User: The target is a CSD domain-containing protein from a marine sediment metagenome, possibly just one domain of it. Its strands expose greasy aromatic rings among charged side chains. How can a nanobody cover those rings without stranding a charge away from water?

Target: MTELDNDRTGQILWFDPRKGIGFIGRDNGEKDLFVHWSNIDMDGFKTLKPGQIVSFDLGENHRGVQAVQVKIIKDVEDSEDEESKE

Starting nanobody: EVQLVESGGGLVQPGGSLRLSCTTSTSILGLTGMGWYRQAPGKQRELVASILGETEIYYADSMKGRFTISRDNARNTVFLEMNNLTTEDTAVYYCNAARVYSEDDYDRYWGQGTQVTVSS

Co-folded model of the target and the binder:
Amino acid sequence: MTELDNDRTGQILWFDPRKGIGFIGRDNGEKDLFVHWSNIDMDGFKTLKPGQIVSFDLGENHRGVQAVQVKIIKDVEDSEDEESKE
Amino acid sequence: EVQLVESGGGLVQPGGSLRLSCTTSTSILGLTGMGWYRQAPGKQRELVASILGETEIYYADSMKGRFTISRDNARNTVFLEMNNLTTEDTAVYYCNAARVYSEDDYDRYWGQGTQVTVSS
Repeated sequence: MTELDNDRTGQILWFDPRKGIGFIGRDNGEKDLFVHWSNIDMDGFKTLKPGQIVSFDLGENHRGVQAVQVKIIKDVEDSEDEESKE
Repeated sequence: EVQLVESGGGLVQPGGSLRLSCTTSTSILGLTGMGWYRQAPGKQRELVASILGETEIYYADSMKGRFTISRDNARNTVFLEMNNLTTEDTAVYYCNAARVYSEDDYDRYWGQGTQVTVSS
């Protein structure tokens, strides 16, 4: 499969702030794209939330392709917790 | 290897309701995150709702107040209750899950999707 896309965008599927990793869903790719907190281009504590739209470049790690230079281009509202059960 | 089985999709009239289910082959307590995503023809896949761990729930803005995500740990199932559906909700709905052991040891899983069609 040929990689023909310039300027990549995708949507954060989920991100675990404790582990600093998550996945980006891509419109034109079959595989979700791994993202590590160290590749998030933001000030302060590097984290992501499900539903954010991001831009990224493609890079590699030992498991294959990953997202690098990840930037939030469309944010989301905070969600509430639903932790209690009767 | 975790497997996800979606069910509950179908044809519904505008204003109607559906409940989607995503049952996992393992305990959902061991999964880092689970969620529902959808893709309409010609659009990017988008978040509908997700749960990170047991406590953090996120909804896309357009789904707030109409859709509810919940989990049943005993049944290893995550639900999406969809109310007041419109034709703009027509899409394939996918369940997603991830298990994270470390920054170098993680797995991700997708279901095959279930079609929801809202048509009069």

Expert: Each mutant offers a test, compared with the working design, the best so far. All structures and binding effects here are computed estimates, unchecked by experiment. Numbering runs sequentially along each chain, without an antibody scheme.

User: The starting binder has no reliable pose, so its CDR3 Arg108 has no known partners. With p.Arg108Ser, would the complex be more or less stable?

Expert: More stable, by prediction, and this becomes the working design. Ser108 rests against target Phe23 and Asp32 and hydrogen-bonds to Asp32. A small polar group probably fits where arginine is too long.

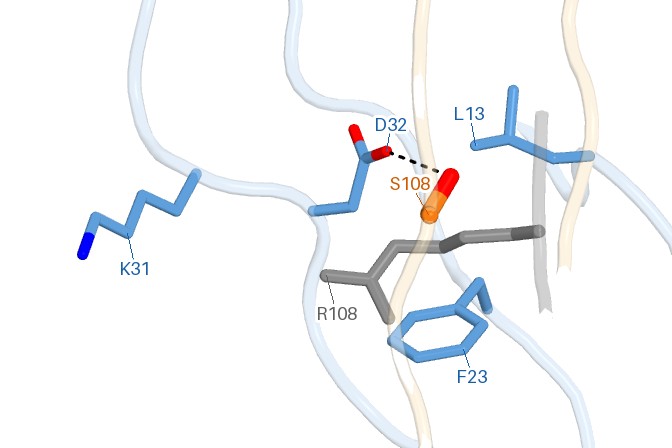
The p.Arg108Ser edit near target Phe23 and Asp32, with the old side chain gray, the new one orange and target residues blue. In every panel, a dashed line is a polar contact in that particular model; a bond that most other predictions lack is treated as absent in the text.

User: CDR2 Leu52 lies against target Trp14 and Asp16. Would p.Leu52Lys help or hurt?

Expert: It is predicted to hurt. No dependable pose remains. Although lysine could pair with Asp16, leucine's greasy cover over Trp14 seems to matter more.

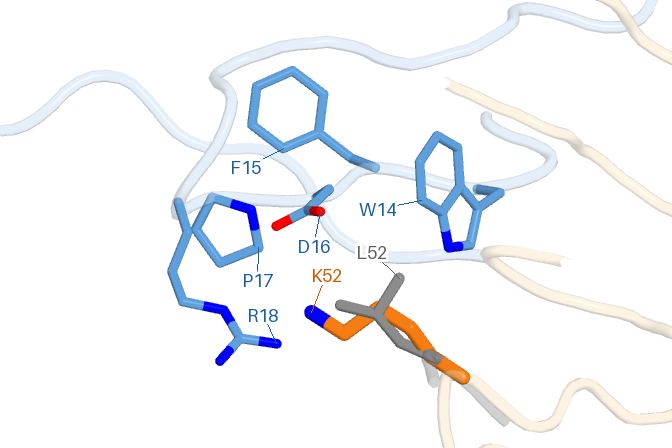
The p.Leu52Lys edit near target Trp14 and Asp16.

User: Binder Ser108 touches target Phe23 and bonds to Asp32. Say what p.Ser108Ile does to the interaction.

Expert: It loosens the modelled interaction, leaving the pose uncertain. Isoleucine adds bulk and has no hydroxyl for Asp32, either of which could be responsible.

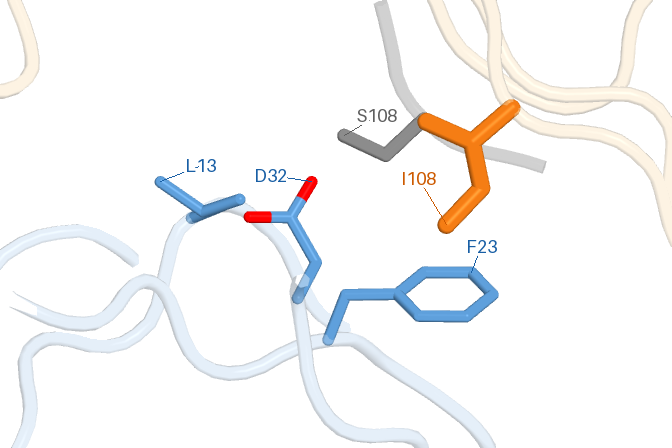
The p.Ser108Ile edit near target Phe23 and Asp32.

User: CDR3 Ala98 nestles against target Trp14 and Phe23. Would p.Ala98Val hurt the binder's grip?

Expert: Yes, it is expected to weaken binding, and no clear pose emerges. The space by those rings may admit little more than a methyl group.

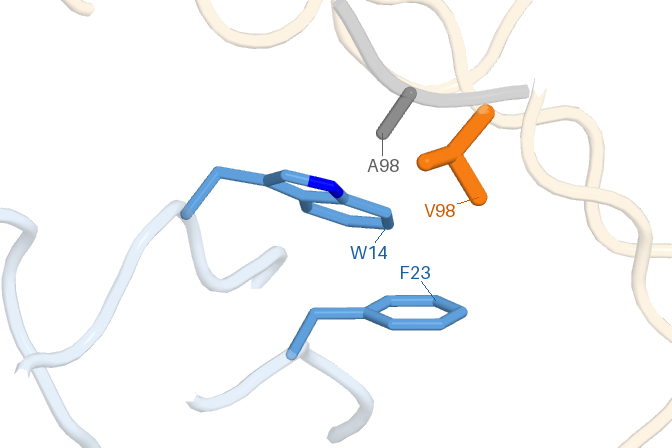
The p.Ala98Val edit beside target Trp14 and Phe23.

User: CDR3 Glu103 touches and hydrogen-bonds to target His36. What's p.Glu103Gln likely to do to binding?

Expert: Likely nothing, so Glu103 stays. Glutamine keeps the bond and also meets target Phe34, suggesting that the negative charge is dispensable.

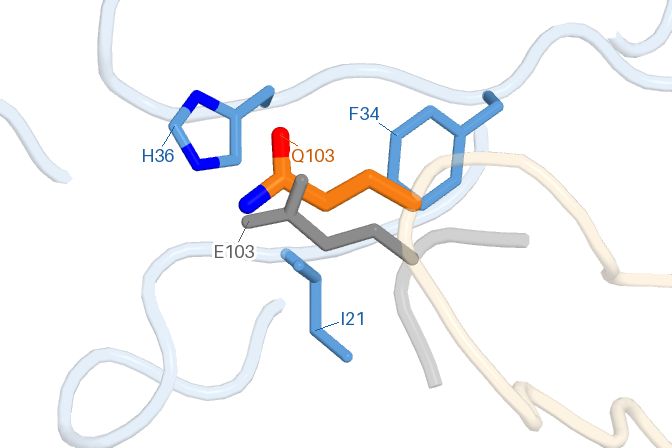
The p.Glu103Gln edit near target Phe34 and His36.

User: CDR3 Asp107 only grazes target Phe23 and Arg63. Is p.Asp107Ser likely to be harmful?

Expert: No, likely neutral, and it isn't kept. Serine makes the same glancing contacts, so this side chain probably contributes little.

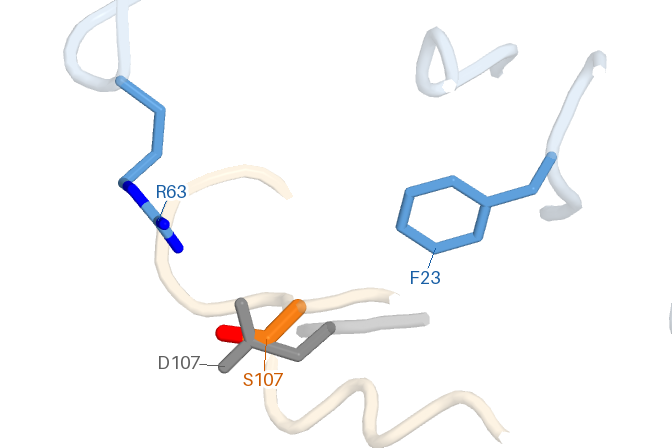
The p.Asp107Ser edit near target Phe23 and Arg63.

User: Back to binder Ala98, against target Trp14 and Phe23. Would p.Ala98Glu make the complex more or less stable?

Expert: Less stable, in the prediction, with no trustworthy pose. Crowding could explain both this and the valine result, and burying a charge against the rings would add to the cost.

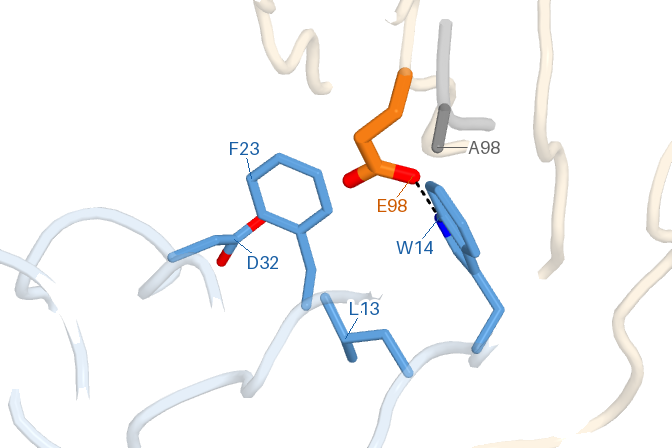
The p.Ala98Glu edit near target Trp14 and Phe23.

User: Would p.Ser108Lys, replacing the hydroxyl beside target Phe23 and Asp32, help or hurt?

Expert: The model says hurt, and it finds no settled pose. A salt bridge to Asp32 looks attractive, but arginine, isoleucine and lysine all trail serine, pointing to limited room.

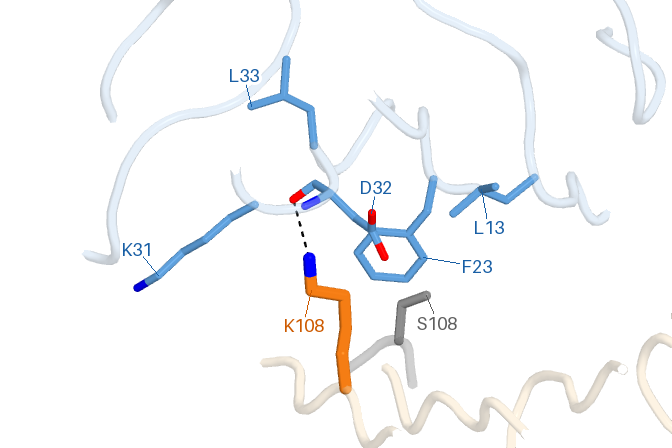
The p.Ser108Lys edit near target Phe23 and Asp32.

User: CDR1 Thr32 leans on target Trp14. Say what p.Thr32Leu does.

Expert: Nothing notable; the predicted interaction holds, and Thr32 stays. Leucine touches Trp14 and also target Asp16 and Lys19. Binder Tyr58 gains contact with target Lys49, while binder Glu56 loses its salt bridge to target Arg18. These changes may cancel.

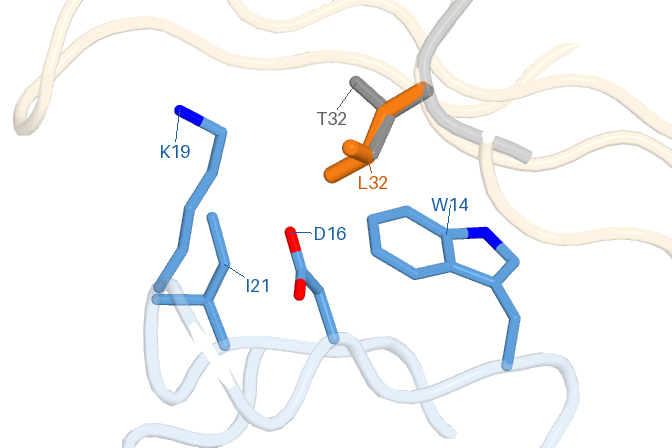
The p.Thr32Leu edit near target Trp14, Asp16 and Lys19.

User: CDR3 Tyr106 contacts target Phe23, Phe34 and Arg63, with a backbone hydrogen bond to Arg63. Would p.Tyr106Asp hurt the grip?

Expert: Yes, computed binding weakens and the pose becomes unreliable. Aspartate presumably cannot replace a broad ring against the phenylalanines, even with arginine nearby.

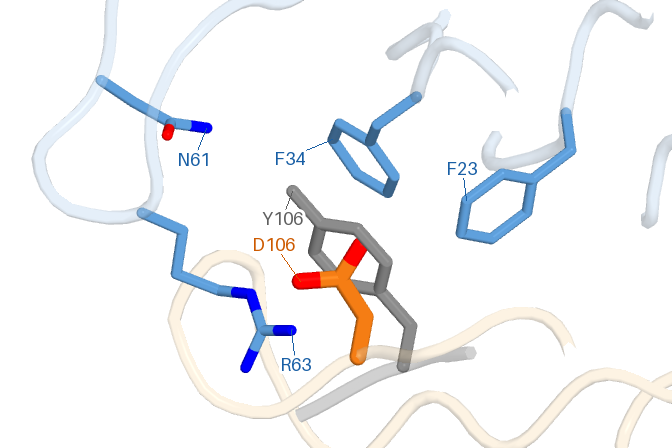
The p.Tyr106Asp edit near target Phe23, Phe34 and Arg63.

User: CDR1 Gly33 has no consistent target contact. What's p.Gly33Met likely to do to binding?

Expert: Likely enhance it, and this mutant becomes the working design. Met33 settles on target Trp14, while binder Val100 trades Trp14 for target Phe34. The flexible, nonpolar side chain plausibly fills a gap left by glycine.

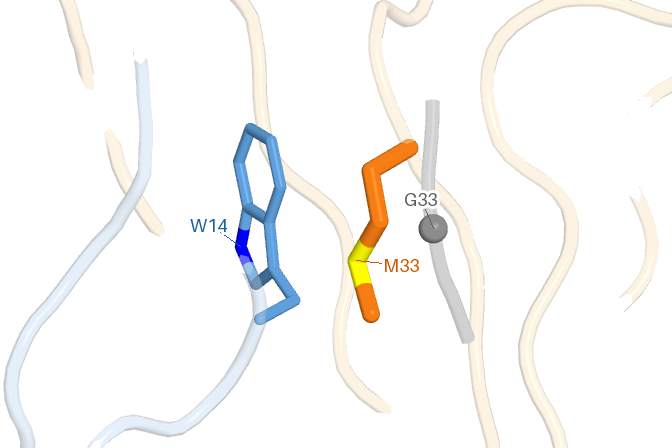
The p.Gly33Met edit beside target Trp14.

User: Binder Glu103 now touches target Phe34 and bonds to His36, and binder Tyr106 lies on target Phe23 and Phe34. Is p.Glu103Tyr with p.Tyr106Leu likely to be harmful?

Expert: Yes, likely very harmful. The pose shifts, with Tyr103 merely brushing target Ile21, Phe34 and His36, and Leu106 meeting Trp14, Phe23 and Phe34. Binder Val100 loses Phe34, though binder Gln44 reaches target Asp27. CDR3 may be seated less well, but neither edit can be blamed alone.

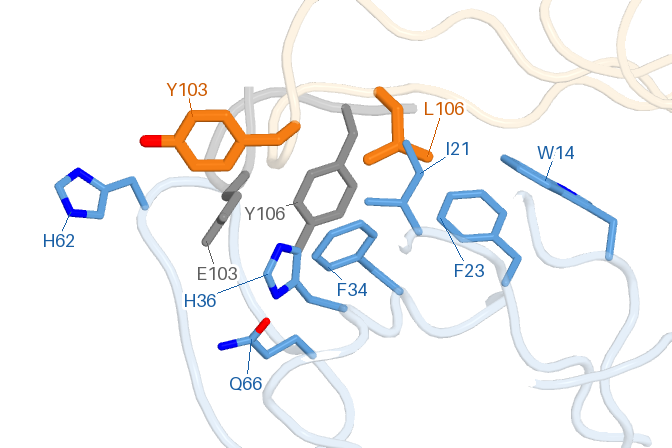
The p.Glu103Tyr and p.Tyr106Leu edits near target Trp14, Phe23, Phe34 and His36.

User: Binder Glu103 and Ser108 hydrogen-bond to target His36 and Asp32, respectively. With p.Glu103Leu and p.Ser108Val together, would the complex be more or less stable?

Expert: Much less stable, by prediction. Leu103 touches His36 and Val108 touches target Phe23, but both bonds disappear. Again binder Val100 leaves target Phe34 and binder Gln44 meets target Asp27. Losing the polar anchors may be the cause, though the edits' shares are unknown.

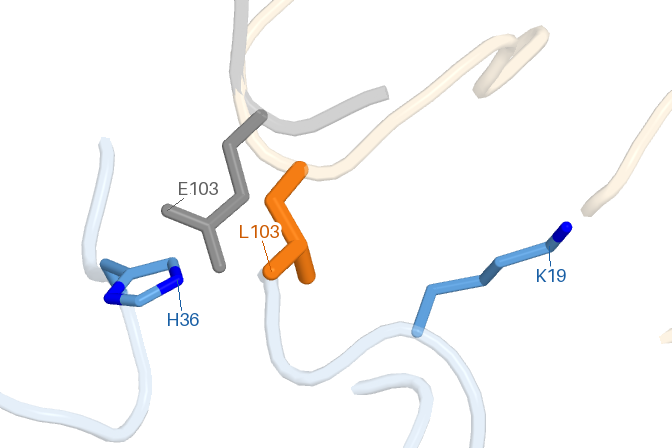
The p.Glu103Leu edit near target Lys19 and His36, with the old binder overlaid on the new pose.

User: CDR2 Tyr58 rests on target Pro50, and CDR3 Asp104 skims target His62 and Arg63. Would p.Tyr58Ile with p.Asp104Trp help or hurt?

Expert: They are predicted to help greatly, and both enter the working design. Ile58 makes no lasting contact, while Trp104 spreads over target Asn61, Arg63, Gly64, Val65 and Gln66. Binder Val100 gains target Phe23, and binder Tyr106 gains target Leu33 and a hydrogen bond to the Phe34 backbone. Binder Glu103 lets go of target His36, so that bond is evidently not essential. The broad indole surface is a tempting explanation, but neither edit is tested alone.

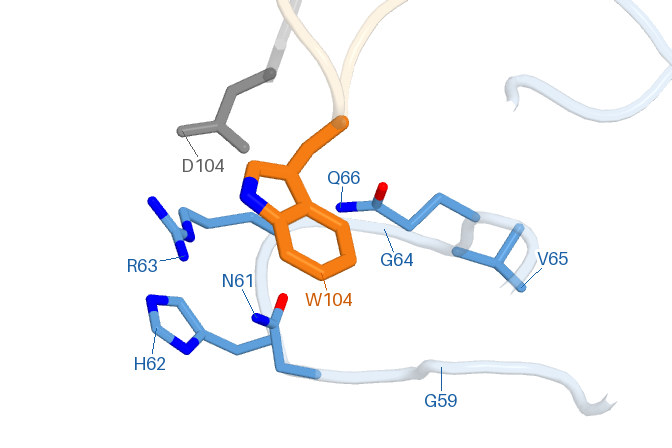
The p.Asp104Trp edit near target Asn61, Arg63, Gly64, Val65 and Gln66.

User: CDR2 Gly53 has no regular partner on the target. Say what p.Gly53Arg does.

Expert: It loosens the computed interaction. Arg53 forms a salt bridge with target Asp16 and touches Lys19, but sits close to the positive Arg18. Binder Glu56 loses its bridge to Arg18, and binder Tyr106 loses target Leu33 and the Phe34 backbone bond. Repulsion and disturbed contacts apparently outweigh the new pairing.

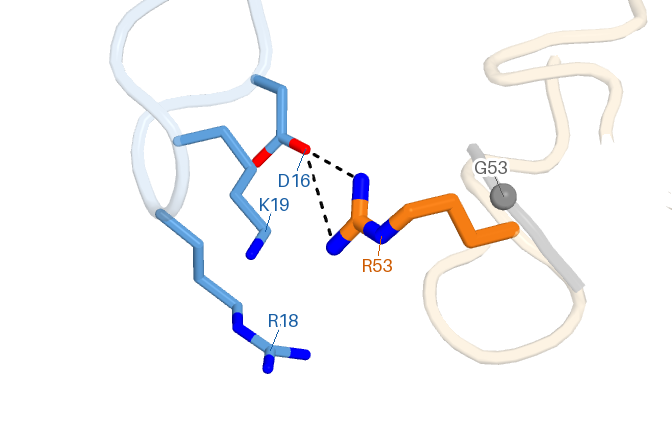
The p.Gly53Arg edit near target Asp16, Arg18 and Lys19.

User: Binder Thr32 now only brushes target Trp14 and Ile21. Would p.Thr32Tyr hurt the grip?

Expert: Yes, predicted binding weakens sharply. Tyr32 finds no steady partner, binder Leu52 loses target Trp14 and Asp16, and binder Ala98 also loses Trp14. Leucine is tolerated here in an earlier design, so perhaps the larger, rigid ring disturbs the loops around Trp14.

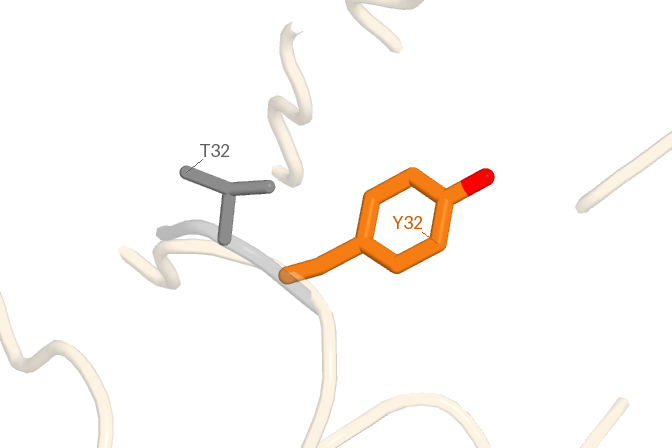
The p.Thr32Tyr edit, with the old binder overlaid on the new pose and no target residue near enough to draw.

User: Which design comes out best overall?

Expert: The one carrying p.Gly33Met, p.Tyr58Ile, p.Asp104Trp and p.Arg108Ser. Its predicted binding is far better than the starting nanobody's, and its modelled interface is well defined.

Final nanobody: EVQLVESGGGLVQPGGSLRLSCTTSTSILGLTMMGWYRQAPGKQRELVASILGETEIIYADSMKGRFTISRDNARNTVFLEMNNLTTEDTAVYYCNAARVYSEWDYDSYWGQGTQVTVSS

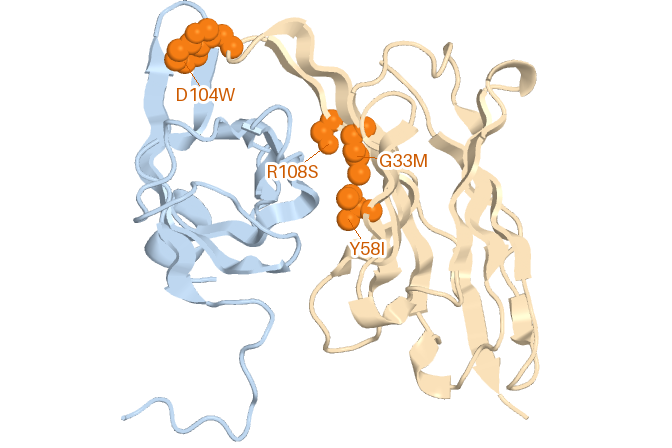
The whole final complex, with the target pale blue, the binder pale orange and side chains that differ from the start as orange spheres.

User: So what does this target want from a binder?

Expert: The predictions favor close nonpolar cover for target Trp14, Phe23 and Phe34. On the binder, that means Met33 and Leu52 over Trp14, a tiny Ala98 against Trp14 and Phe23, and Val100 and aromatic Tyr106 on the phenylalanines. Tyr106 also hydrogen-bonds to the target backbone at Phe34 and Val65. Broad Trp104, favored together with Ile58, extends the cover toward target Gln66.

A small hydroxyl at binder position 108 suits target Asp32, and binder Glu56 pairs with target Arg18. The binder's framework contributes too, though no edit probes it: Tyr37 and Trp110 meet target Leu13, Trp110 bonds to Asp32, Arg45 makes a backbone bond with Gln11, and Leu47 lies on Pro50.

Binder positions 103 and 107 tolerate the modest polar swaps tried. The predictions disfavor bulk at 98 or 108, tyrosine at 32, charged replacements at 52, 98 or 106, and arginine at 53, beside target Arg18.